Biochemist: The target is a DUF3870 domain-containing protein from Staphylococcus delphini, possibly just one domain of it: MGENNTILVTGFAQLPKGTPLYELHRHIACVLEIDLETAIITDASFNFILSTTNQFLSSLVIGYCLHDGIVELSKTIQTKFISGEQKALIQSINACFDRYQYFLERSRQ

The starting binder is a nanobody, numbered sequentially along its chain: QVQLVESGGGLVQAGDSLRLSCAASGLTISKNVMGWFRQAPGREREFVASIGLAGNRHYGTDSVKGRFAISRDNAKNTMYLQMNSLKPEDTAVYYCAALVSRFSSGSSDYWGQGTQVTVSS

In silico complex, binder last:
Amino acid sequence: MGENNTILVTGFAQLPKGTPLYELHRHIACVLEIDLETAIITDASFNFILSTTNQFLSSLVIGYCLHDGIVELSKTIQTKFISGEQKALIQSINACFDRYQYFLERSRQ
Amino acid sequence: QVQLVESGGGLVQAGDSLRLSCAASGLTISKNVMGWFRQAPGREREFVASIGLAGNRHYGTDSVKGRFAISRDNAKNTMYLQMNSLKPEDTAVYYCAALVSRFSSGSSDYWGQGTQVTVSS
Repeated sequence: MGENNTILVTGFAQLPKGTPLYELHRHIACVLEIDLETAIITDASFNFILSTTNQFLSSLVIGYCLHDGIVELSKTIQTKFISGEQKALIQSINACFDRYQYFLERSRQ
Repeated sequence: QVQLVESGGGLVQAGDSLRLSCAASGLTISKNVMGWFRQAPGREREFVASIGLAGNRHYGTDSVKGRFAISRDNAKNTMYLQMNSLKPEDTAVYYCAALVSRFSSGSSDYWGQGTQVTVSS
């Protein structure tokens, strides 16, 4: 699609030792597709073990607007994702947000 | 085949309300980011409102926030835009859209053909 108005950003965060995912990957990975016109997340992928976990997290994140910052998204995750990996997940999303902000700054130059 | 069909537009006076509808076929609105956009003659298309998979809602400008409300009825596979306290500057063609993943689906976004809203003073 030559007129595609989205970008893909990645973010990583180290897991706390002693969580099951730490023994497998050491890091949480978050990949977001972002619509540049609206700053809305149109797709989201995570590297958790079970597909139901990844699907649930994607459904929370898809449709969120990054122009609002990530405070409300973080609150939603804190409320709905009760896990030892919660903080690392939020950090991986913060990394995606930071990379998106860096992209916007470079695009203005 | 995906089809989005807007309805509910018309000619109204300033201060009036309208409810726009977007009936979808070929896609499930609860599984997609759905949004409303508008375009006045000679102006660029403007984002109005969106609703995400979890039901979270976002509005494009402060001027529409508090006056407009996006919602959906999953049983009817229909999205709505309630527009209150309409002003002449709200005059535009209103489009519903489904914002899809281009990396996962390979598809472009889906758009309706639009419904005219005209607000006279």

Where does it sit?

Structural biologist: All the structures and binding effects here are computed, not measured. The nanobody covers target strand residues E33, D35 and I40 and nearby loops. Its framework F37 and F47 rest on target T38, F47 also meets I40, and R45 forms a salt bridge with E37. CDR2 lies along the target's I62 to C65 loop, while CDR3 reaches E33 and D43.

Biochemist: Take a mutant with V to Y at position 33 and S to Q at 104. Beneficial, detrimental or neutral?

Structural biologist: Predicted to be strongly detrimental. Binder V33, in CDR1, nestles against target I40, I62 and G63, and S104, in CDR3, hydrogen-bonds to D43. The mutant has no reliable placement. Tyrosine may crowd the valine's spot, but either change could be responsible.

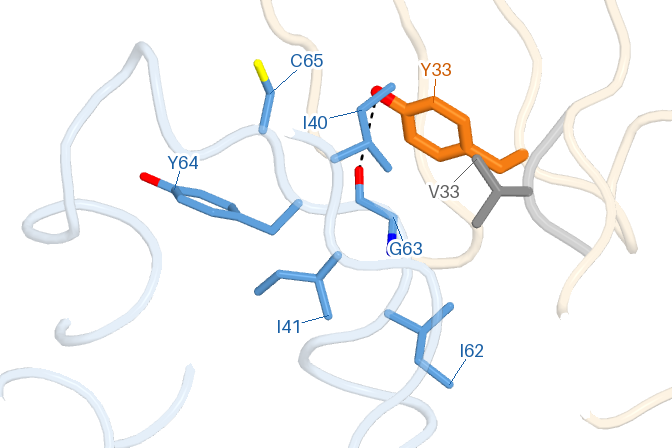
V to Y at binder position 33 near target I40, I62 and G63, with the old side chain gray, the new one orange and target residues blue. Only one of the repeated predictions is pictured each time, with dashes for its possible hydrogen bonds; the text follows the consensus of the predictions, so the two can differ.

Biochemist: Would G to A at position 52 with R to L at 102 strengthen the grip?

Structural biologist: No, the predicted grip is far weaker. G52, in CDR2, grazes target I62 and G63. R102, in CDR3, lies against N4 and hydrogen-bonds to E33 through its backbone. Leucine removes a positive charge beside an acidic surface, a plausible cost, but the mutant's position is too uncertain to tell.

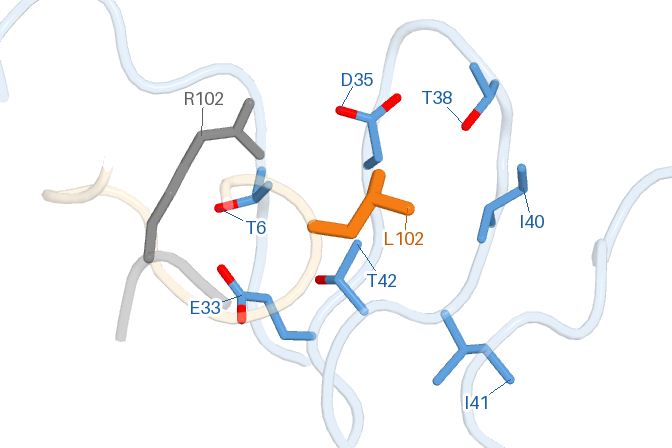
R to L at 102, overlaid on the earlier pose, near target T6, E33 and D35.

Biochemist: Is binding gained or reduced with V to A at position 33 and F to Y at 103?

Structural biologist: Sharply reduced, in the prediction. Alanine trims the nonpolar side chain facing target I40 and I62, while tyrosine adds a hydroxyl to the CDR3 ring lying against L8 and E33. No dependable complex emerges to separate their effects.

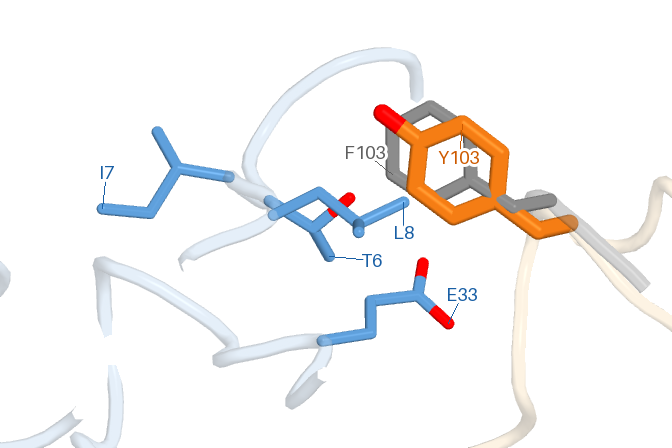
F to Y at 103 beside target L8 and E33.

Biochemist: How would you label L to I at position 99 with F to I at 103?

Structural biologist: Beneficial, as modelled. In CDR3, L99 brushes target T38, I40 and T42, whereas I99 brushes D35, I40 and T42. I103 gives up the ring's contact with L8 and only skims E33 and D43. These light contacts don't explain the gain. Both changes carry forward.

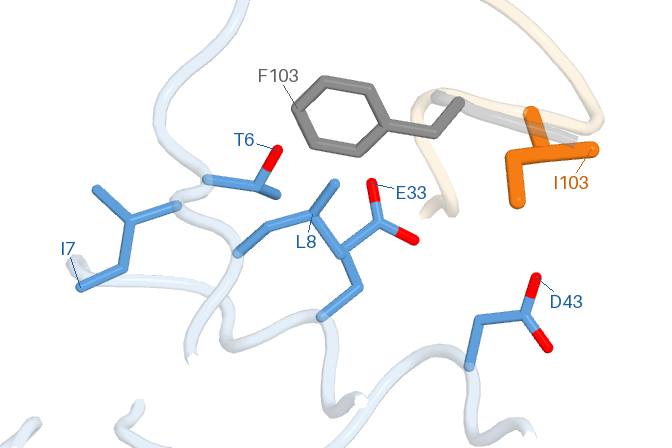
F to I at 103 near target L8, E33 and D43.

Biochemist: Would N to W at position 56 with G to Y at 106 tighten the hold?

Structural biologist: No, predicted binding stays roughly level with the best design so far. N56, in CDR2, now just grazes target I62. Tryptophan hydrogen-bonds to the L60 backbone and spreads over G63, Y64, E72, L73 and T76, and binder L53 gains a backbone bond to I62. But binder F37, H58 and R102 lose contacts with T38, Y64 and T6 respectively, perhaps cancelling that. Neither residue at 106 engages the target steadily. The pair is dropped.

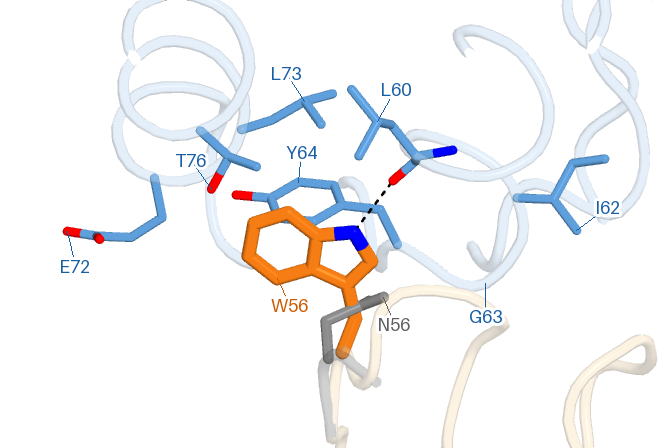
N to W at 56 near target L60, Y64 and E72, with the old binder overlaid on the new pose.

Biochemist: Is binding gained or reduced with V to A at position 33 and I to Y at 103?

Structural biologist: Greatly reduced, by prediction. Valine sits against target I62 and G63, while alanine only skims I40 and G63, and binder F47 loses I40. Tyrosine restores contact with L8 and E33, and binder A54 and I99 pick up S59 and T38. A loosened nonpolar patch may outweigh those additions, though neither change is isolated.

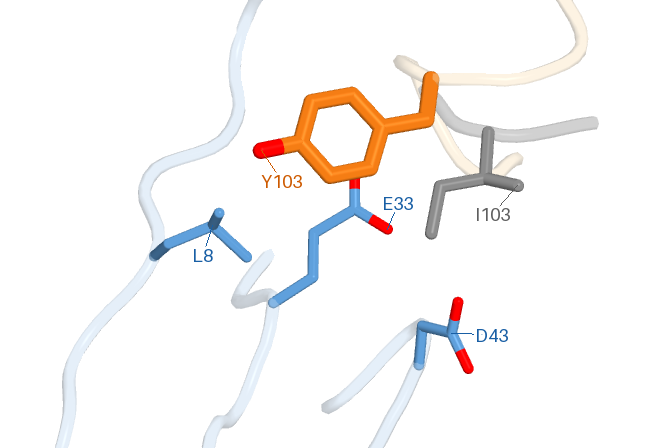
I to Y at 103 near target L8, E33 and D43.

Biochemist: Beneficial, detrimental or neutral: S to T at position 101 with S to G at 108?

Structural biologist: Heavily detrimental, as computed, with no trustworthy placement. In CDR3, S101 hydrogen-bonds to target E33, while S108 has no lasting contact. Threonine's methyl might disturb that bond, or glycine might make the loop too flexible.

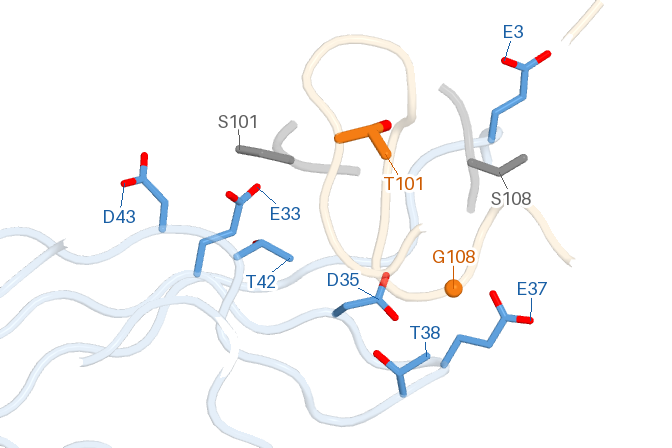
S to T at 101 and S to G at 108, overlaid on the earlier pose, near target E3, E33 and D43.

Biochemist: Would N to P at position 56 with I to L at 99 strengthen binding?

Structural biologist: No, it is expected to weaken it. Proline loses asparagine's light touch on target I62 and constrains the CDR2 backbone. Leucine settles against I40 but no longer brushes D35 or T42, and binder R102 leaves T6. Either change could account for the loss.

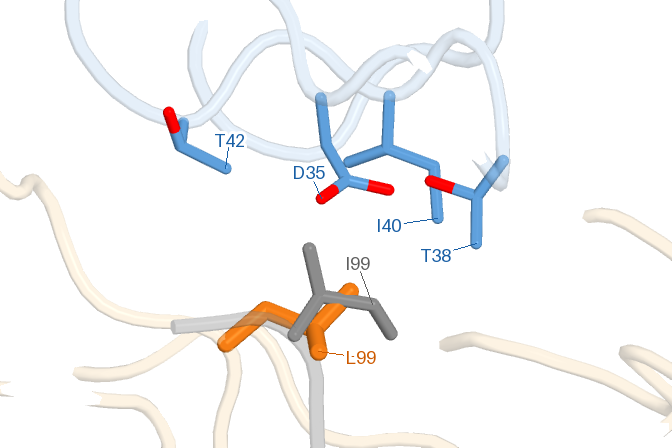
I to L at 99 near target D35, T38, I40 and T42.

Biochemist: Is binding gained or reduced with S to T at position 104 alone?

Structural biologist: Gained, in the model. In this background neither serine nor threonine touches the target steadily, so contacts offer no explanation. Threonine's branched side chain may help settle CDR3, but that is inference. T104 joins the best design so far.

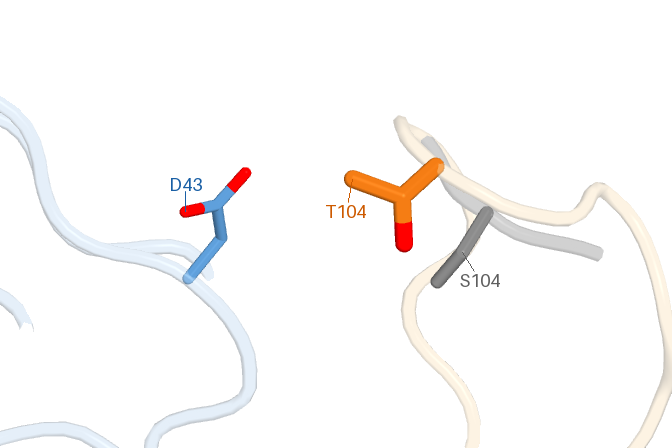
S to T at 104 near target D43.

Biochemist: What label fits H to L at position 58 with I to H at 103?

Structural biologist: Detrimental, the prediction says. H58, in CDR2, lies against target G63 and Y64 and hydrogen-bonds to the I62 backbone. Leucine keeps the packing but has no polar group for that bond. H103 loses isoleucine's packing and backbone bond with E33. Binder N56 gains a bond to the S59 backbone, while R45 loses one to the E37 backbone. Losing polar anchors in both loops probably contributes.

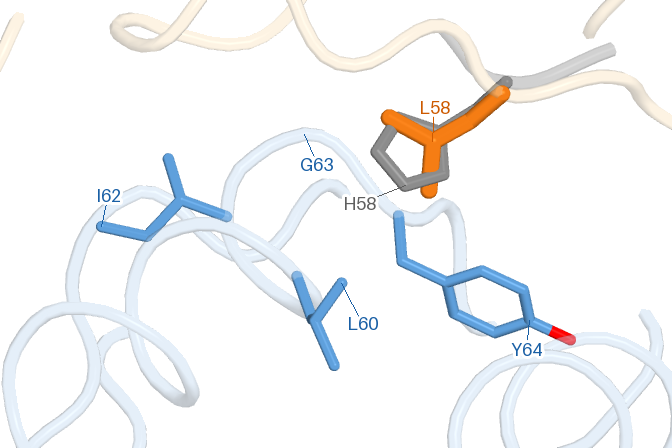
H to L at 58 near target I62, G63 and Y64.

Biochemist: With T104 in place, would N to P at position 56 and I to L at 99 improve the grip?

Structural biologist: No, the modelled grip weakens greatly. Proline rests on target S59, where asparagine only grazes S59 and L60. But I99 now sits against both D35 and I40, and leucine keeps only I40. Isoleucine's branching may suit this surface better, although proline again confounds the comparison.

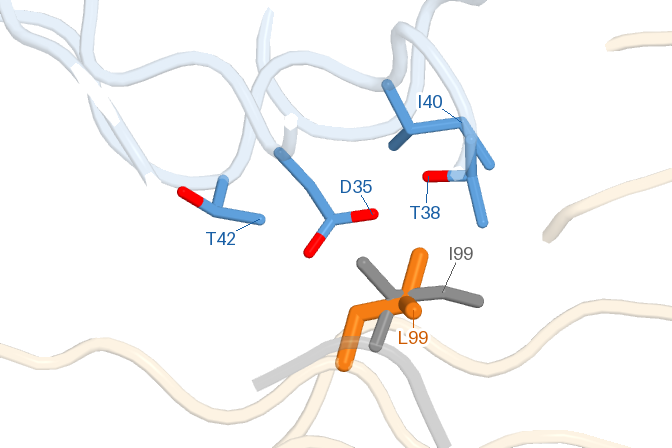
I to L at 99 beside target D35 and I40.

Biochemist: Is binding gained or reduced with S to P at position 50 and S to T at 101?

Structural biologist: Predicted binding falls steeply, and no convincing complex forms. S50, in CDR2, hydrogen-bonds to the target's G63 backbone, and S101 to E33. Proline cannot donate that bond and may distort the binder's backbone. T101 again has a partner change, so its own effect remains unknown.

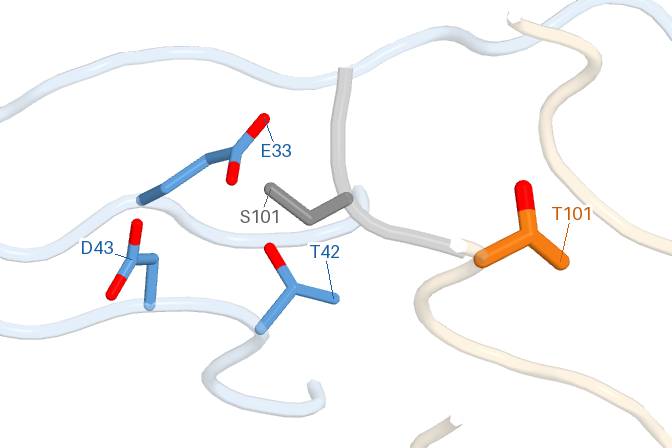
S to T at 101, overlaid on the earlier pose, near target E33, T42 and D43.

Biochemist: Choose a label for N to I at position 56 with V to G at 100.

Structural biologist: Beneficial, by computation. I56 lies against target S59, which asparagine only grazes. In CDR3, V100 brushes N4, T6 and T42, whereas glycine brushes D35 and T42. Binder R102 gains a salt bridge with E33, S50 packs against G63, and H58 adds a bond to the L60 backbone. In exchange, V33 leaves G63, and the hydrogen bonds from R45 to E37 and S101 to E33 go. Glycine may let CDR3 resettle, but the credit belongs to the pair, and both carry forward.

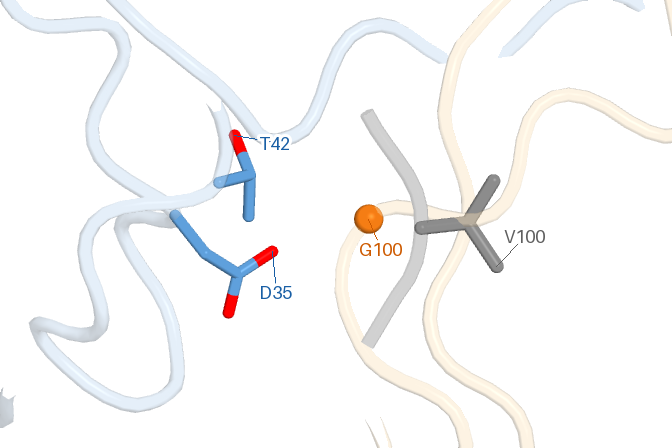
V to G at 100 near target D35 and T42.

Biochemist: Would S to D at position 50 with R to K at 102 strengthen the hold?

Structural biologist: No, the expected hold is much weaker, with no dependable placement. Aspartate puts a charge where serine fits closely against target G63 and bonds to its backbone. Lysine stays positive but may not reproduce arginine's salt bridge with E33.

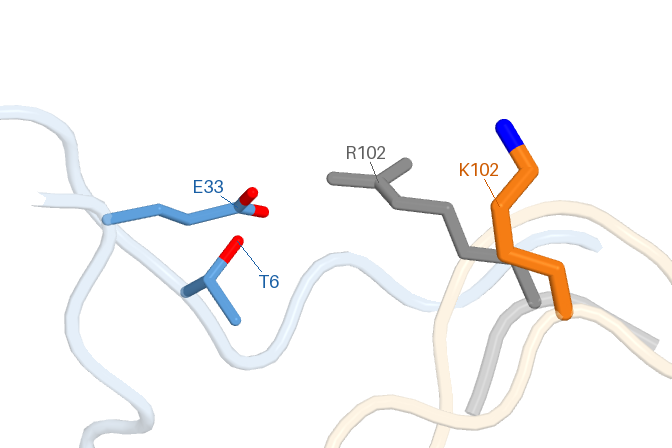
R to K at 102, overlaid on the earlier pose, near target T6 and E33.

Biochemist: Is binding gained or reduced with S to T at position 105 and S to Y at 108?

Structural biologist: Much reduced, as predicted, and the binder's position becomes uncertain. These CDR3 serines just skim the target's N-terminal end, S105 at G2 and S108 at E3 and N5. Larger side chains may crowd it, but such faint contacts can't establish that.

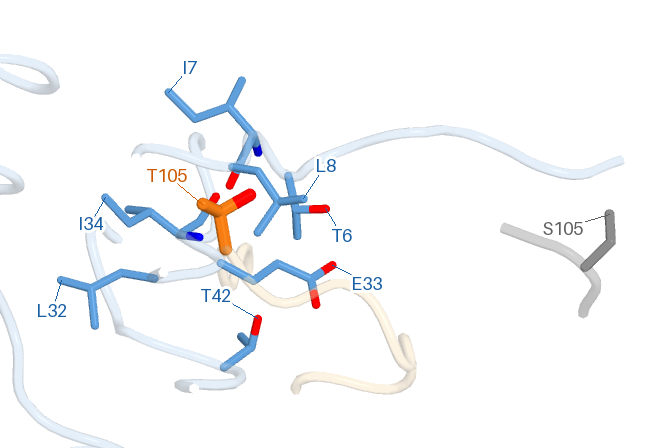
S to T at 105, overlaid on the earlier pose, near target T6, L8 and E33.

Biochemist: Beneficial, detrimental or neutral: I to E at position 99 with D to E at 109?

Structural biologist: Severely detrimental in the model, with no reliable complex. I99 covers target D35, T38 and I40, so glutamate swaps nonpolar packing for a negative charge beside an acid. D109, in CDR3, already sits near the like charges of D35 and E37. Repulsion is a plausible cause.

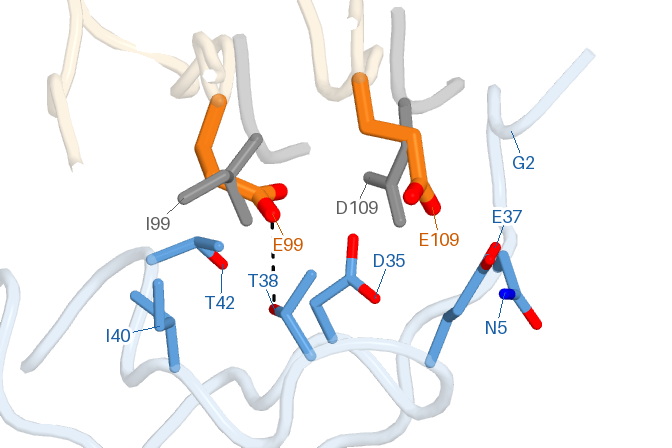
I to E at 99 and D to E at 109 near target D35, E37 and I40.

Biochemist: Would D to E at position 109 alone strengthen the grip?

Structural biologist: No, it greatly weakens the predicted grip. Glutamate gains a hydrogen bond to target N5, but stays near D35 and now presses against E37. Binder R45 regains its bond to the E37 backbone, while W111 loses its bond to E37 and S50 its packing against G63. The longer acid probably worsens the repulsion. Since this change suffices for a large loss, the previous mutant cannot show what E99 costs.

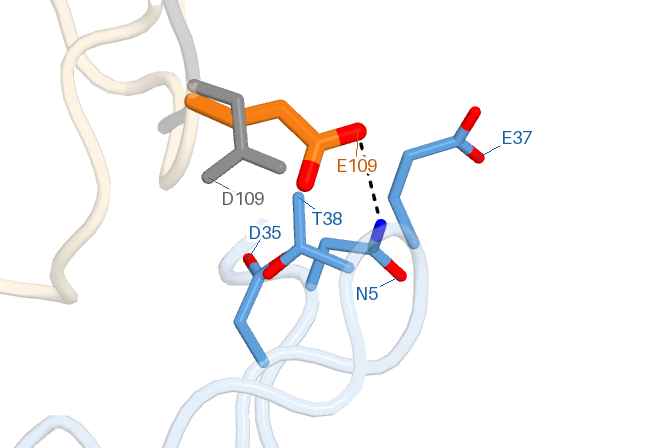
D to E at 109 near target N5, D35 and E37.

Biochemist: Which design comes out best overall?

Structural biologist: The one carrying I56, I99, G100, I103 and T104, with a confidently modelled interface and far better predicted binding than the start: QVQLVESGGGLVQAGDSLRLSCAASGLTISKNVMGWFRQAPGREREFVASIGLAGIRHYGTDSVKGRFAISRDNAKNTMYLQMNSLKPEDTAVYYCAAIGSRITSGSSDYWGQGTQVTVSS

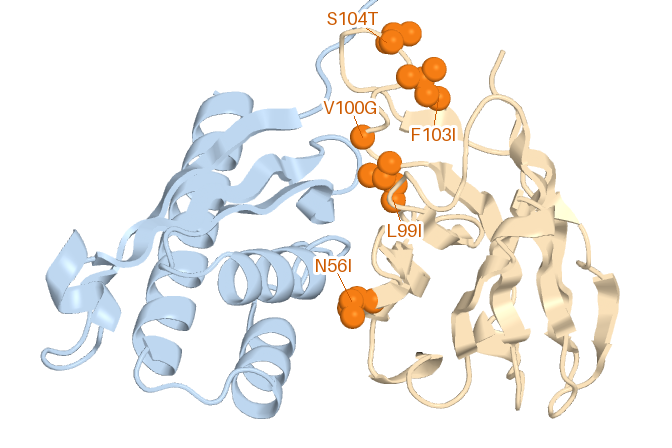
The whole final complex, with the target pale blue, the binder pale orange and side chains that differ from the start as orange spheres.

Biochemist: So what does this target want from a binder?

Structural biologist: The predictions favor nonpolar cover for target T38 and I40, supplied by binder F37, F47 and I99, with W111 against T38 and E37. They favor positive partners for the target's acids: R45 for E37, R102 for E33 and K65 for E72. Along target S59 to Y64, they favor small, polar S50 and the H58 ring, both bonding to backbone, with I56 against S59. In CDR3, S107 pairs backbone to backbone with target E3 and N5, and G100, I103 and T104 are favored, though only T104 is isolated.

The clearest thing to avoid is a longer acid at 109, facing target D35 and E37. More tentatively, since the changes come in pairs, avoid resizing V33, proline at 50 or 56, an acid at 50, and replacing H58 or R102. Extra contacts alone don't ensure better predicted binding.